# Side-chain changes in a nanobody against L-rhamnose mutarotase

The target is L-rhamnose mutarotase: MKRKAFLIESKPGLSEEYKKRHNPIWPELKQELKKHGVCNYSIFLHENSESLFGYFEVEDEALFEKLGESEVMQQWWGYMTEVLVCESDQSLKAKEEMLSEVFHLD

The starting nanobody, numbered sequentially along its chain, is: EVQLVESGGGLVQPGGSLTLSCAASGFTLSSYAMAWYRQAPGKKRELVAGITKRGGAFYMDSVKGRFTISRDNAKNSVYLQMNSLRAEDTAVYYCATIDFGVSFSGGSGEVDLWGQGTLVTVSS

Predicted starting complex, target first:
């Protein structure tokens, strides 16, 4: 198990829509994430900045990397561009920062 | 040369329909996801709809239920069927290839190639 954390931002005023789209996420997306070994996935909102702090665990990093080829994952990324700050106005990738683990307690 | 050429734009009344076509030359569309973007006067270019290599479509909320994206790999083309058109749909429409790259951080979707655009005007 590898622990992963990231930081992304919703567009101004769209964090509520971000929450709505995840509650629930598409059943097919849930299946894809689990199929690729993703578990213990939580996303936290810092309301003042509209920053979204995600944590998840992966069983196999090589398997996880295959998500880029998933049809459902690509549809999700396209769909979510409406509510996320992306790398550019034309990008389907959220502007994301992967975070380093500095502490862990079992 | 490698290019995307849009066609089918024009003037249409509110409530009308229009079909946009995008033909690729110099490369094979079957290896790419495709998207339609639009840019209204004074606005940023925005995503409208996309379609994966195997035909999975996604739509922005503003067009969902009214627009349908499709692809025909044998004709090396992608289409946007636009129904129930509204004045706010007035824009230059661009076809684009999307490269869903695989990266350590879980993938990325970047525009690799743009078409030159076709103008759609919705006016009475």
């Amino acid at each position: 198990m590898k622990r992963k954390a990231f930081l992304i931002e919703s567009k101004p005023g769209l964090s509520e829509e971000y929450k709505k789209r995840h509650n629930p996420i598409w059943p097919e997306l849930k299946q894809e994430l689990k199929k690729h070994g993703v578990c213990n996935y939580s996303i936290f909102l810092h309301e003042n900045s509209e920053s979204l702090f995600g944590y998840f665990e992966v069983e196999d990093e090589a398997l996880f990397e295959k998500l880029g080829e998933s049809e459902v994952m690509q549809q999700w990324w396209g769909y979510m561009t409406e509510v996320l700050v992306c790398e550019s106005d034309q990008s389907l990738k959220a502007k994301e920062e992967m975070l380093s683990e500095v502490f862990h307690l079992d | 040369e490698v290019q995307l050429v849009e066609s089918g734009g024009g003037l249409v009344q509110p409530g009308g329909s229009l079909t946009l076509s995008c033909a690729a030359s110099g490369f094979t569309l079957s290896s790419y996801a495709m998207a339609w973007y639009r840019q209204a006067p004074g606005k940023k270019r925005e995503l409208v709809a996309g379609i994966t290599k195997r035909g999975g479509a996604f739509y922005m909320d503003s067009v969902k239920g009214r627009f349908t994206i499709s692809r025909d790999n044998a004709k090396n083309s992608v289409y946007l069927q636009m129904n129930s058109l509204r004045a706010e749909d007035t824009a230059v429409y661009y076809c684009a290839t999307i490269d869903f790259g695989v990266s350590f951080s879980g993938g990325s979707g970047e525009v690799d190639l743009w078409g030159q655009g076709t103008l759609v005007t919705v006016s009475s």

All structures and binding effects described here come from computation rather than measurement.

## Mutant 1: Asn58, Tyr108, Tyr109

Asparagine in place of the binder's Phe58, with tyrosines in place of Ser108 and Gly109, gives a far worse predicted binder. Originally, Phe58 in CDR2 rests against target Gln75, Gly78 and Leu92, while the Gly109 backbone in CDR3 hydrogen-bonds to target Ser91 and Leu92. The mutant cannot be placed reliably, so its contacts offer no explanation. The starting design stays.

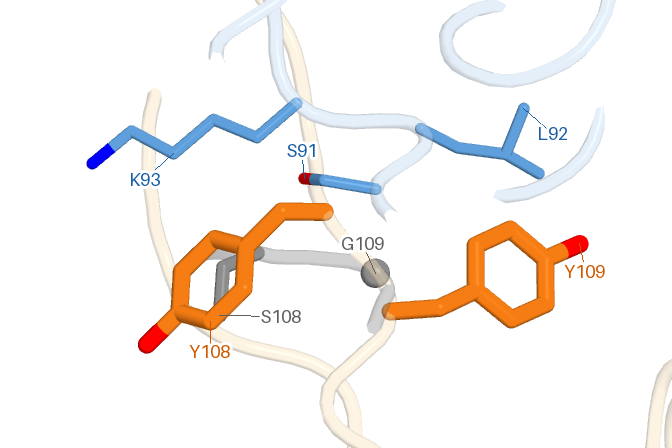
Tyrosines in place of Ser108 and Gly109 (old side chains gray, new orange), with target Ser91, Leu92 and Lys93 (blue). Only one of the repeated predictions is pictured each time, with dashes for its possible hydrogen bonds; the text follows the consensus of the predictions, so the two can differ.

## Mutant 2: Gly54, Trp100, Tyr104

With glycine in place of Arg54, tryptophan in place of Phe100 and tyrosine in place of Phe104, the predicted binding outlook is positive. Gly54 trades packing against target Glu71 for a backbone hydrogen bond. Trp100 still touches target Gln74, Trp77 and Leu92 and adds a hydrogen bond to Gln74, plausibly through its ring NH. Tyr104 lies against target Phe56, Phe64, Glu96 and Met98, whereas phenylalanine only grazes the surface. The contributions cannot be separated, and this becomes the best design so far.

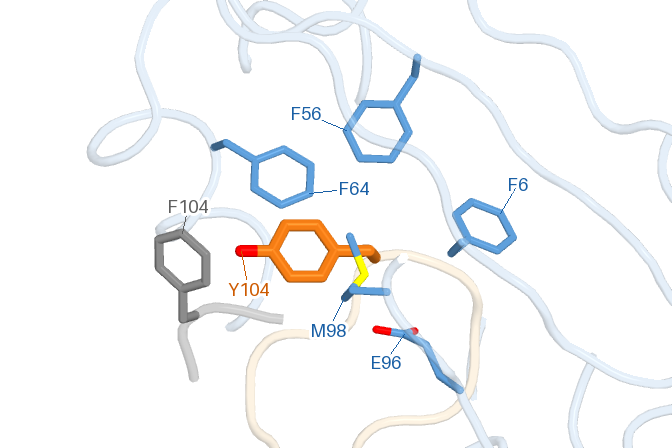
Tyrosine in place of Phe104, old binder superimposed, with target Phe56, Phe64, Glu96 and Met98.

## Mutant 3: Val58, Arg104

For valine in place of Phe58 and arginine in place of Tyr104, the computed effect on binding is strongly unfavorable. The changes remove aromatic rings from target Gln75 and Gly78 and from the largely nonpolar patch around target Phe56. Lost packing may be responsible, but no dependable pose emerges.

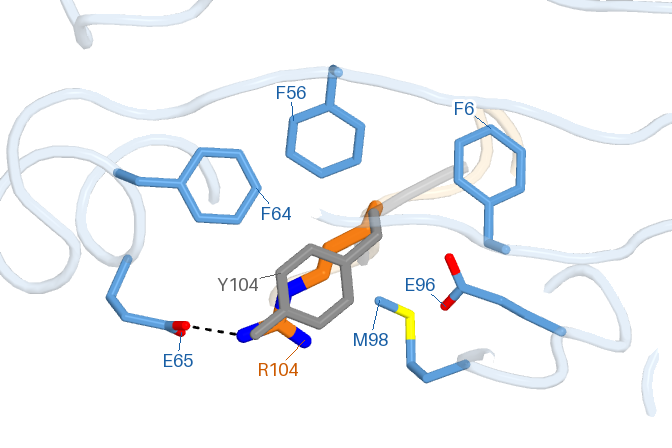
Arginine in place of Tyr104, with target Phe56, Phe64, Glu96 and Met98.

## Mutant 4: Phe100, Gly104

Put simply, phenylalanine in place of Trp100 and glycine in place of Tyr104 are predicted to make the binder stick less tightly. Phe100 preserves the packing but cannot hydrogen-bond to target Gln74, and Gly104 only skims target Phe64, Glu96 and Met98. Either loss could contribute.

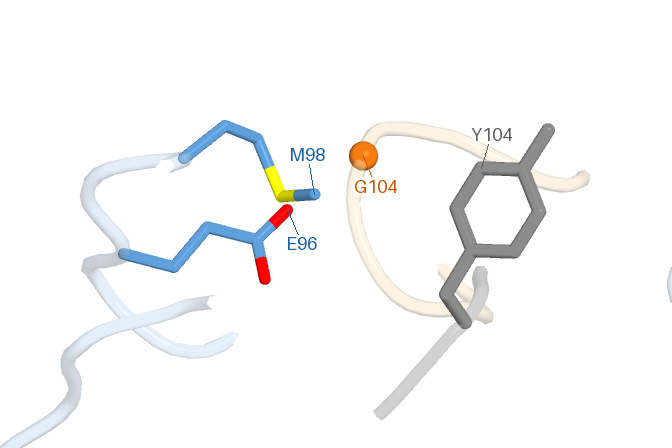
Glycine in place of Tyr104, old binder superimposed, with target Glu96 and Met98.

## Mutant 5: Asn52, Tyr108, Asn111

Asparagines in place of Thr52 and Val111, with tyrosine in place of Ser108, have a very unfavorable predicted effect on binding. Asn52 still hydrogen-bonds to target Glu71, now to its backbone. Tyr108 adds contact with target Lys93, and binder position 111 remains peripheral. These modest shifts do not explain the large decline.

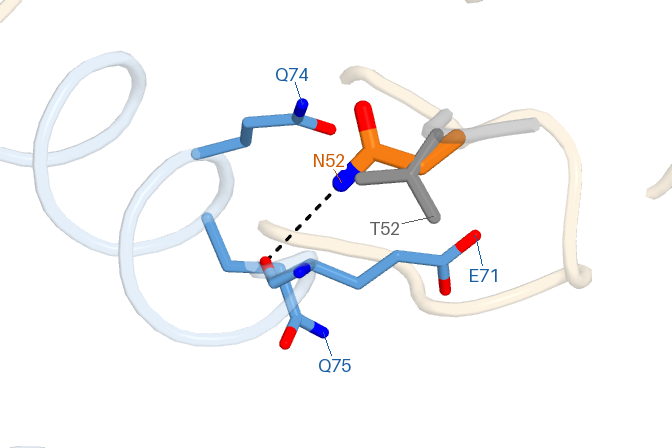
Asparagine in place of Thr52, with target Glu71, Gln74 and Gln75.

## Mutant 6: Thr98, Tyr100, Arg106

Threonine in place of Ile98, tyrosine in place of Trp100 and arginine in place of Gly106 yield a much worse modelled binder. Thr98 still meets target Leu92, but Tyr100 loses the packing against target Trp77 and the hydrogen bond to Gln74. Arg106 gives up glycine's backbone pairing with target Ala94, suggesting that the loop sits differently.

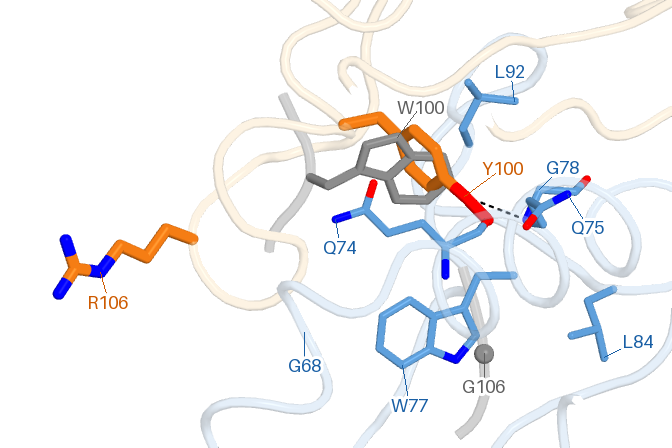
Tyrosine in place of Trp100 and arginine in place of Gly106, with target Gln74, Trp77 and Leu92.

## Mutant 7: Leu98, Ala107, Asp110

With leucine in place of Ile98, alanine in place of Gly107 and aspartate in place of Glu110, the computed binding outlook is negative. Leu98 and Asp110 preserve contacts with target Leu92 and Ser91, respectively. Ala107 loses backbone pairing with target Ala94 and only brushes Trp77, possibly too little to compensate.

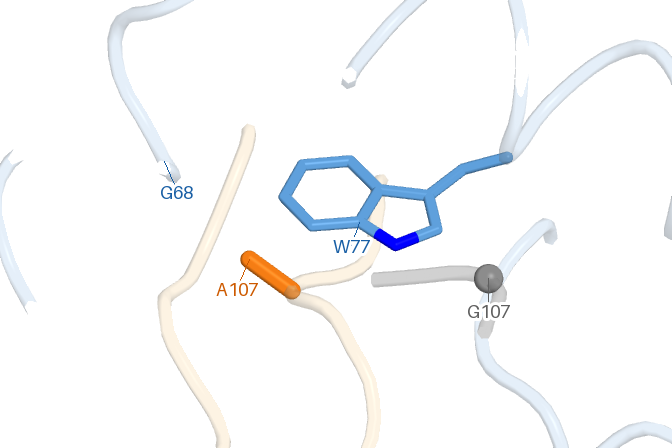
Alanine in place of Gly107, old binder superimposed, with target Gly68 and Trp77.

## Mutant 8: Tyr54, Gln100, Asp107

For tyrosine in place of Gly54, glutamine in place of Trp100 and aspartate in place of Gly107, the expected effect on binding is highly unfavorable. In the best design so far, the glycine backbones bond to target Glu71 and Ala94, and Trp100 lies against target Trp77 and Leu92. The mutant's placement is too uncertain to show which interactions survive.

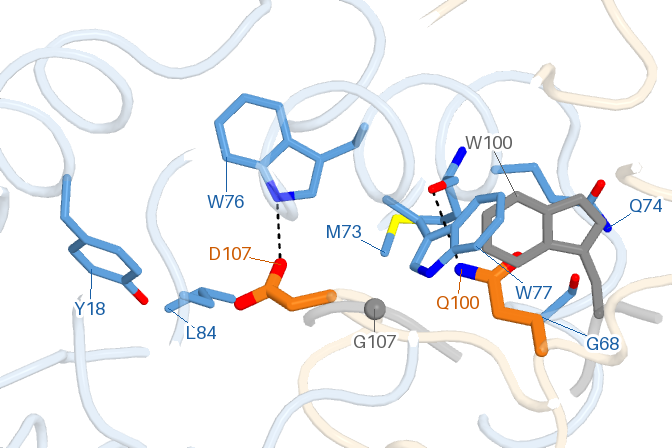
Aspartate in place of Gly107 and glutamine in place of Trp100, with target Met73, Gln74 and Trp77.

## Mutant 9: Leu102, Lys103, Trp108

Leucine in place of Val102, lysine in place of Ser103 and tryptophan in place of Ser108 are predicted to make the binder hold far less tightly. Leu102 loses packing against target Glu65. Lys103 exchanges a hydrogen bond to target Glu96 for probable repulsion from target Lys93. Trp108 reaches target Trp77 while binder Trp100 loses it, suggesting that the rings compete.

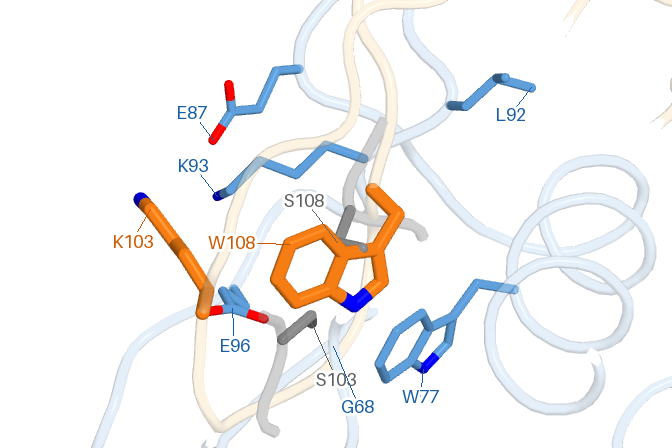
Tryptophan in place of Ser108 and lysine in place of Ser103, with target Trp77, Lys93 and Glu96.

## Mutant 10: Leu100, Trp106, Tyr109

Leucine in place of Trp100, tryptophan in place of Gly106 and tyrosine in place of Gly109 are strongly unfavorable for predicted binding. Trp106 gains nonpolar contacts, including target Ile8, Trp77 and Met80. However, the glycines' backbone bonds to target Ala94 and Leu92 disappear, and Leu100 touches only target Gln74. The added packing apparently cannot offset these losses.

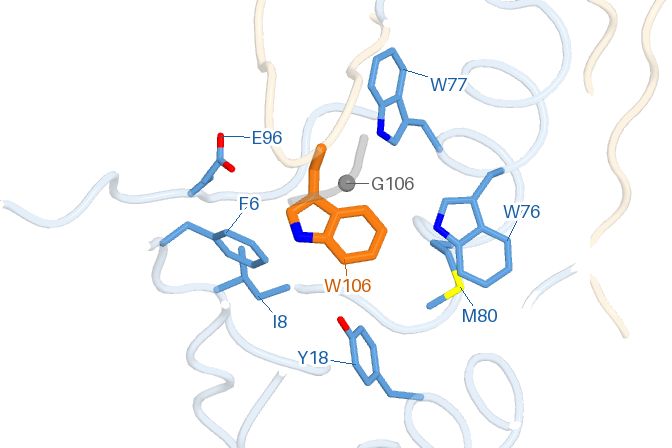
Tryptophan in place of Gly106, with target Ile8, Trp77 and Met80.

## Mutant 11: Leu56, Gly104

Leucine in place of Gly56 and glycine in place of Tyr104 give a better predicted binder. Leu56 settles against Glu71, Val72 and Gln75 on a target helix that glycine scarcely reaches. Gly104 surrenders the ring's packing, while binder Phe58, Trp100 and Val102 gain contacts. Helix coverage plausibly helps, although neither change is tested alone. Both carry forward into the best design so far.

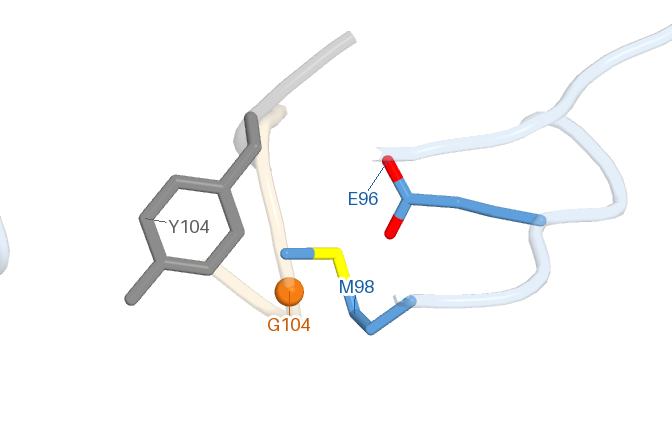
Glycine in place of Tyr104, old binder superimposed, with target Glu96 and Met98.

## Mutant 12: Leu105, Ala110

With leucine in place of Ser105 and alanine in place of Glu110, the modelled binding outlook is sharply negative. Leu105 reaches target Leu33, Tyr41 and Phe64 but lacks the hydroxyl that bonds to target Glu96. Ala110 removes a like charge near target Glu87, along with a hydrogen bond to target Ser91. These polar bonds may matter more than the extra packing.

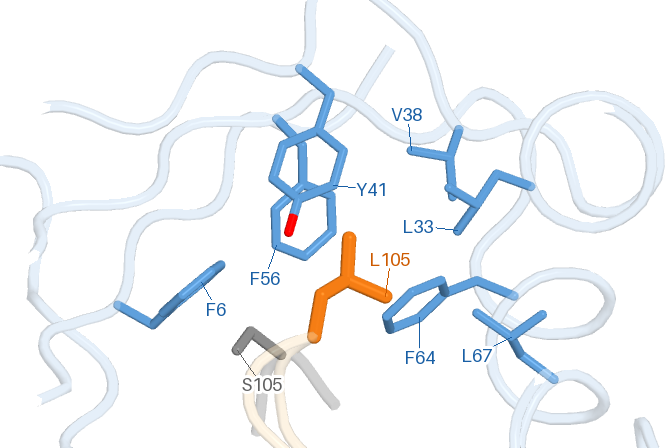
Leucine in place of Ser105, with target Phe6, Leu33, Tyr41, Phe56 and Phe64.

## Mutant 13: Phe100, Gly105

For phenylalanine in place of Trp100 and glycine in place of Ser105, the predicted effect on binding is unfavorable. The smaller ring loses target Gly78. Gly105 keeps its backbone bond to target Glu96 but loses serine's side-chain bond and its packing against target Phe6, Phe56 and Met98, probably leaving space unfilled.

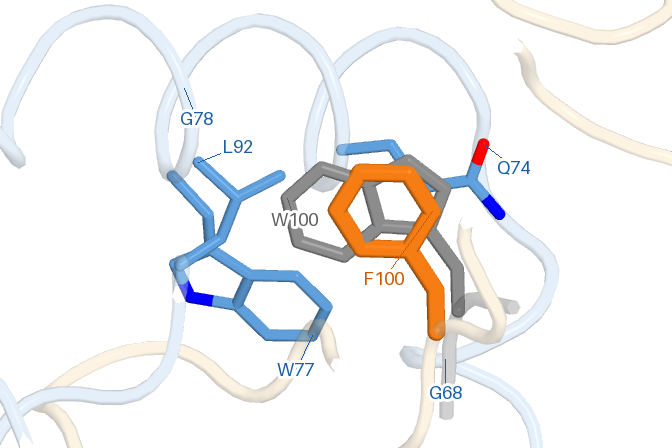
Phenylalanine in place of Trp100, with target Gln74, Trp77, Gly78 and Leu92.

## Mutant 14: Phe59, Ile102, His109

In short, phenylalanine in place of Tyr59, isoleucine in place of Val102 and histidine in place of Gly109 are expected to loosen binding greatly. Binder position 59 stays marginal. Ile102 loses valine's fit against target Phe64, Glu65 and Leu67, and His109 touches target Leu92 without glycine's backbone pairing. The larger side chains may unseat CDR3.

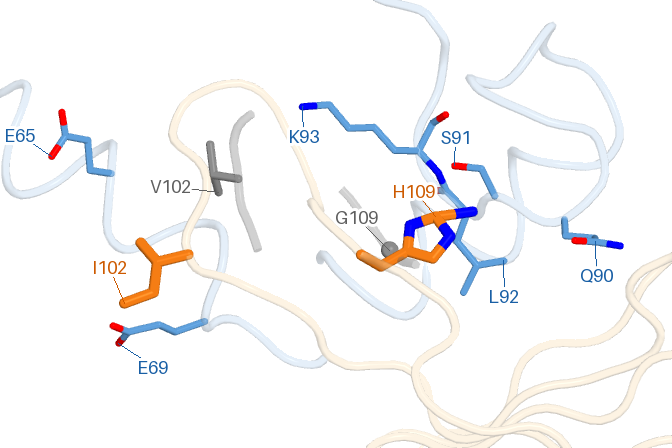
Isoleucine in place of Val102 and histidine in place of Gly109, old binder superimposed, with target Glu65 and Leu92.

## Mutant 15: Glu55, Leu107

Glutamate in place of Gly55 and leucine in place of Gly107 have a favorable computed effect on binding. Binder position 55 hardly contacts target Glu71 either way. Unlike the loosely engaged glycine, Leu107 nestles against target Met73, Gln74 and Trp77 and makes a backbone hydrogen bond to Trp77. Binder Trp100 also regains its bond to target Gln74. Leucine seems the likelier contributor, though it is not isolated. Both changes are kept.

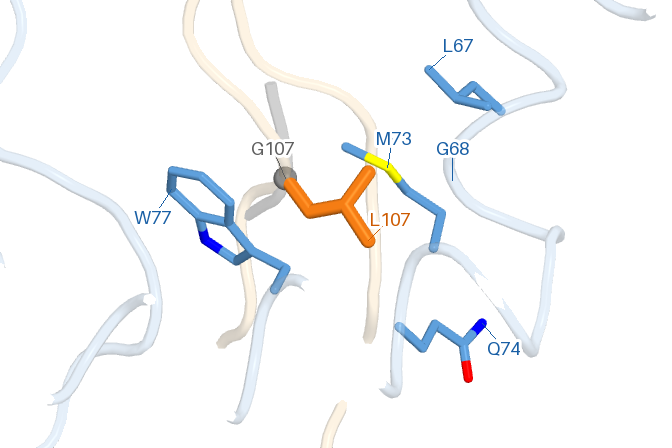
Leucine in place of Gly107, with target Met73, Gln74 and Trp77.

## Mutant 16: Thr57, Leu109

Threonine in place of Ala57 and leucine in place of Gly109 produce a far worse predicted binder. Their backbone bonds to target Gln75 and Leu92 persist, and Leu109 adds contacts. However, binder Tyr37 loses target Gln90 and binder Ile98 loses target Leu92, so bulk at position 109 may disturb its neighbors.

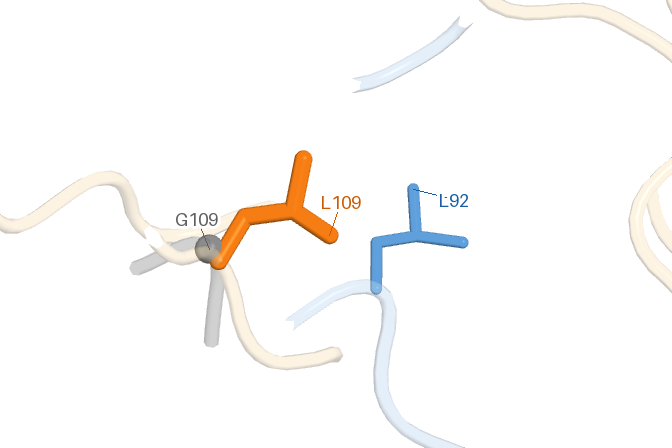
Leucine in place of Gly109, with target Leu92.

## Mutant 17: His58, Asn100

With histidine in place of Phe58 and asparagine in place of Trp100, the predicted binding outlook is strongly negative. Smaller, more polar groups replace rings that cover target Gln74, Gln75, Trp77 and Gly78. Poorer helix packing is plausible, but there is no trustworthy pose to confirm it.

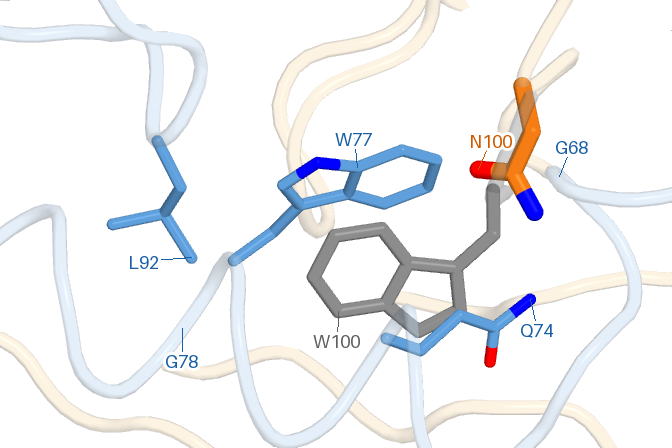
Asparagine in place of Trp100, with target Gln74, Trp77, Gly78 and Leu92.

## Combined changes: Gly54, Glu55, Leu56, Trp100, Gly104, Leu107

Mutant 15, which builds on mutants 2 and 11, is the best overall. Its interface is modelled with confidence, and its predicted binding is far better than that of the starting design.

Its sequence is: EVQLVESGGGLVQPGGSLTLSCAASGFTLSSYAMAWYRQAPGKKRELVAGITKGELAFYMDSVKGRFTISRDNAKNSVYLQMNSLRAEDTAVYYCATIDWGVSGSGLSGEVDLWGQGTLVTVSS

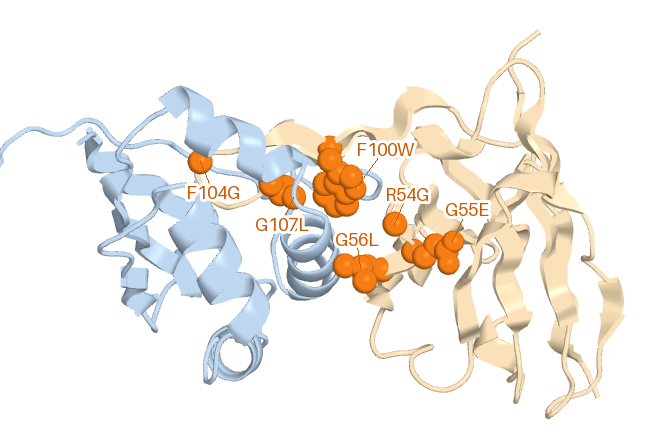
The final complex, with the target pale blue, the binder pale orange and side chains that differ from the start as orange spheres.

The predictions favor nonpolar coverage of the target's helical surface from Glu71 to Gly78, supplied by binder Leu56, Phe58, Trp100 and Leu107. Every mutant replacing Trp100 fares worse, and none replacing Phe58 has a reliable pose. Because changes always come in groups, these preferences remain inferences.

Elsewhere in CDR3, the predictions favor compact residues: Val102 against target Phe64 and Glu65, serines at 103 and 105 bonding to target Glu96, and Gly109 pairing with the backbone of target Leu92. Binder position 104 can do without a ring, at least alongside Leu56. Framework contacts, including binder Tyr37 with target Gln90 and salt bridges from binder Lys44 and Asp61 to target Asp89 and Arg21, support the modelled interface but are not probed directly.

The predictions argue against bulky side chains at binder positions 106, 108 and 109, against positive charge near target Lys93, and against extra packing that costs the binder its established contacts around target Gln90 and Leu92.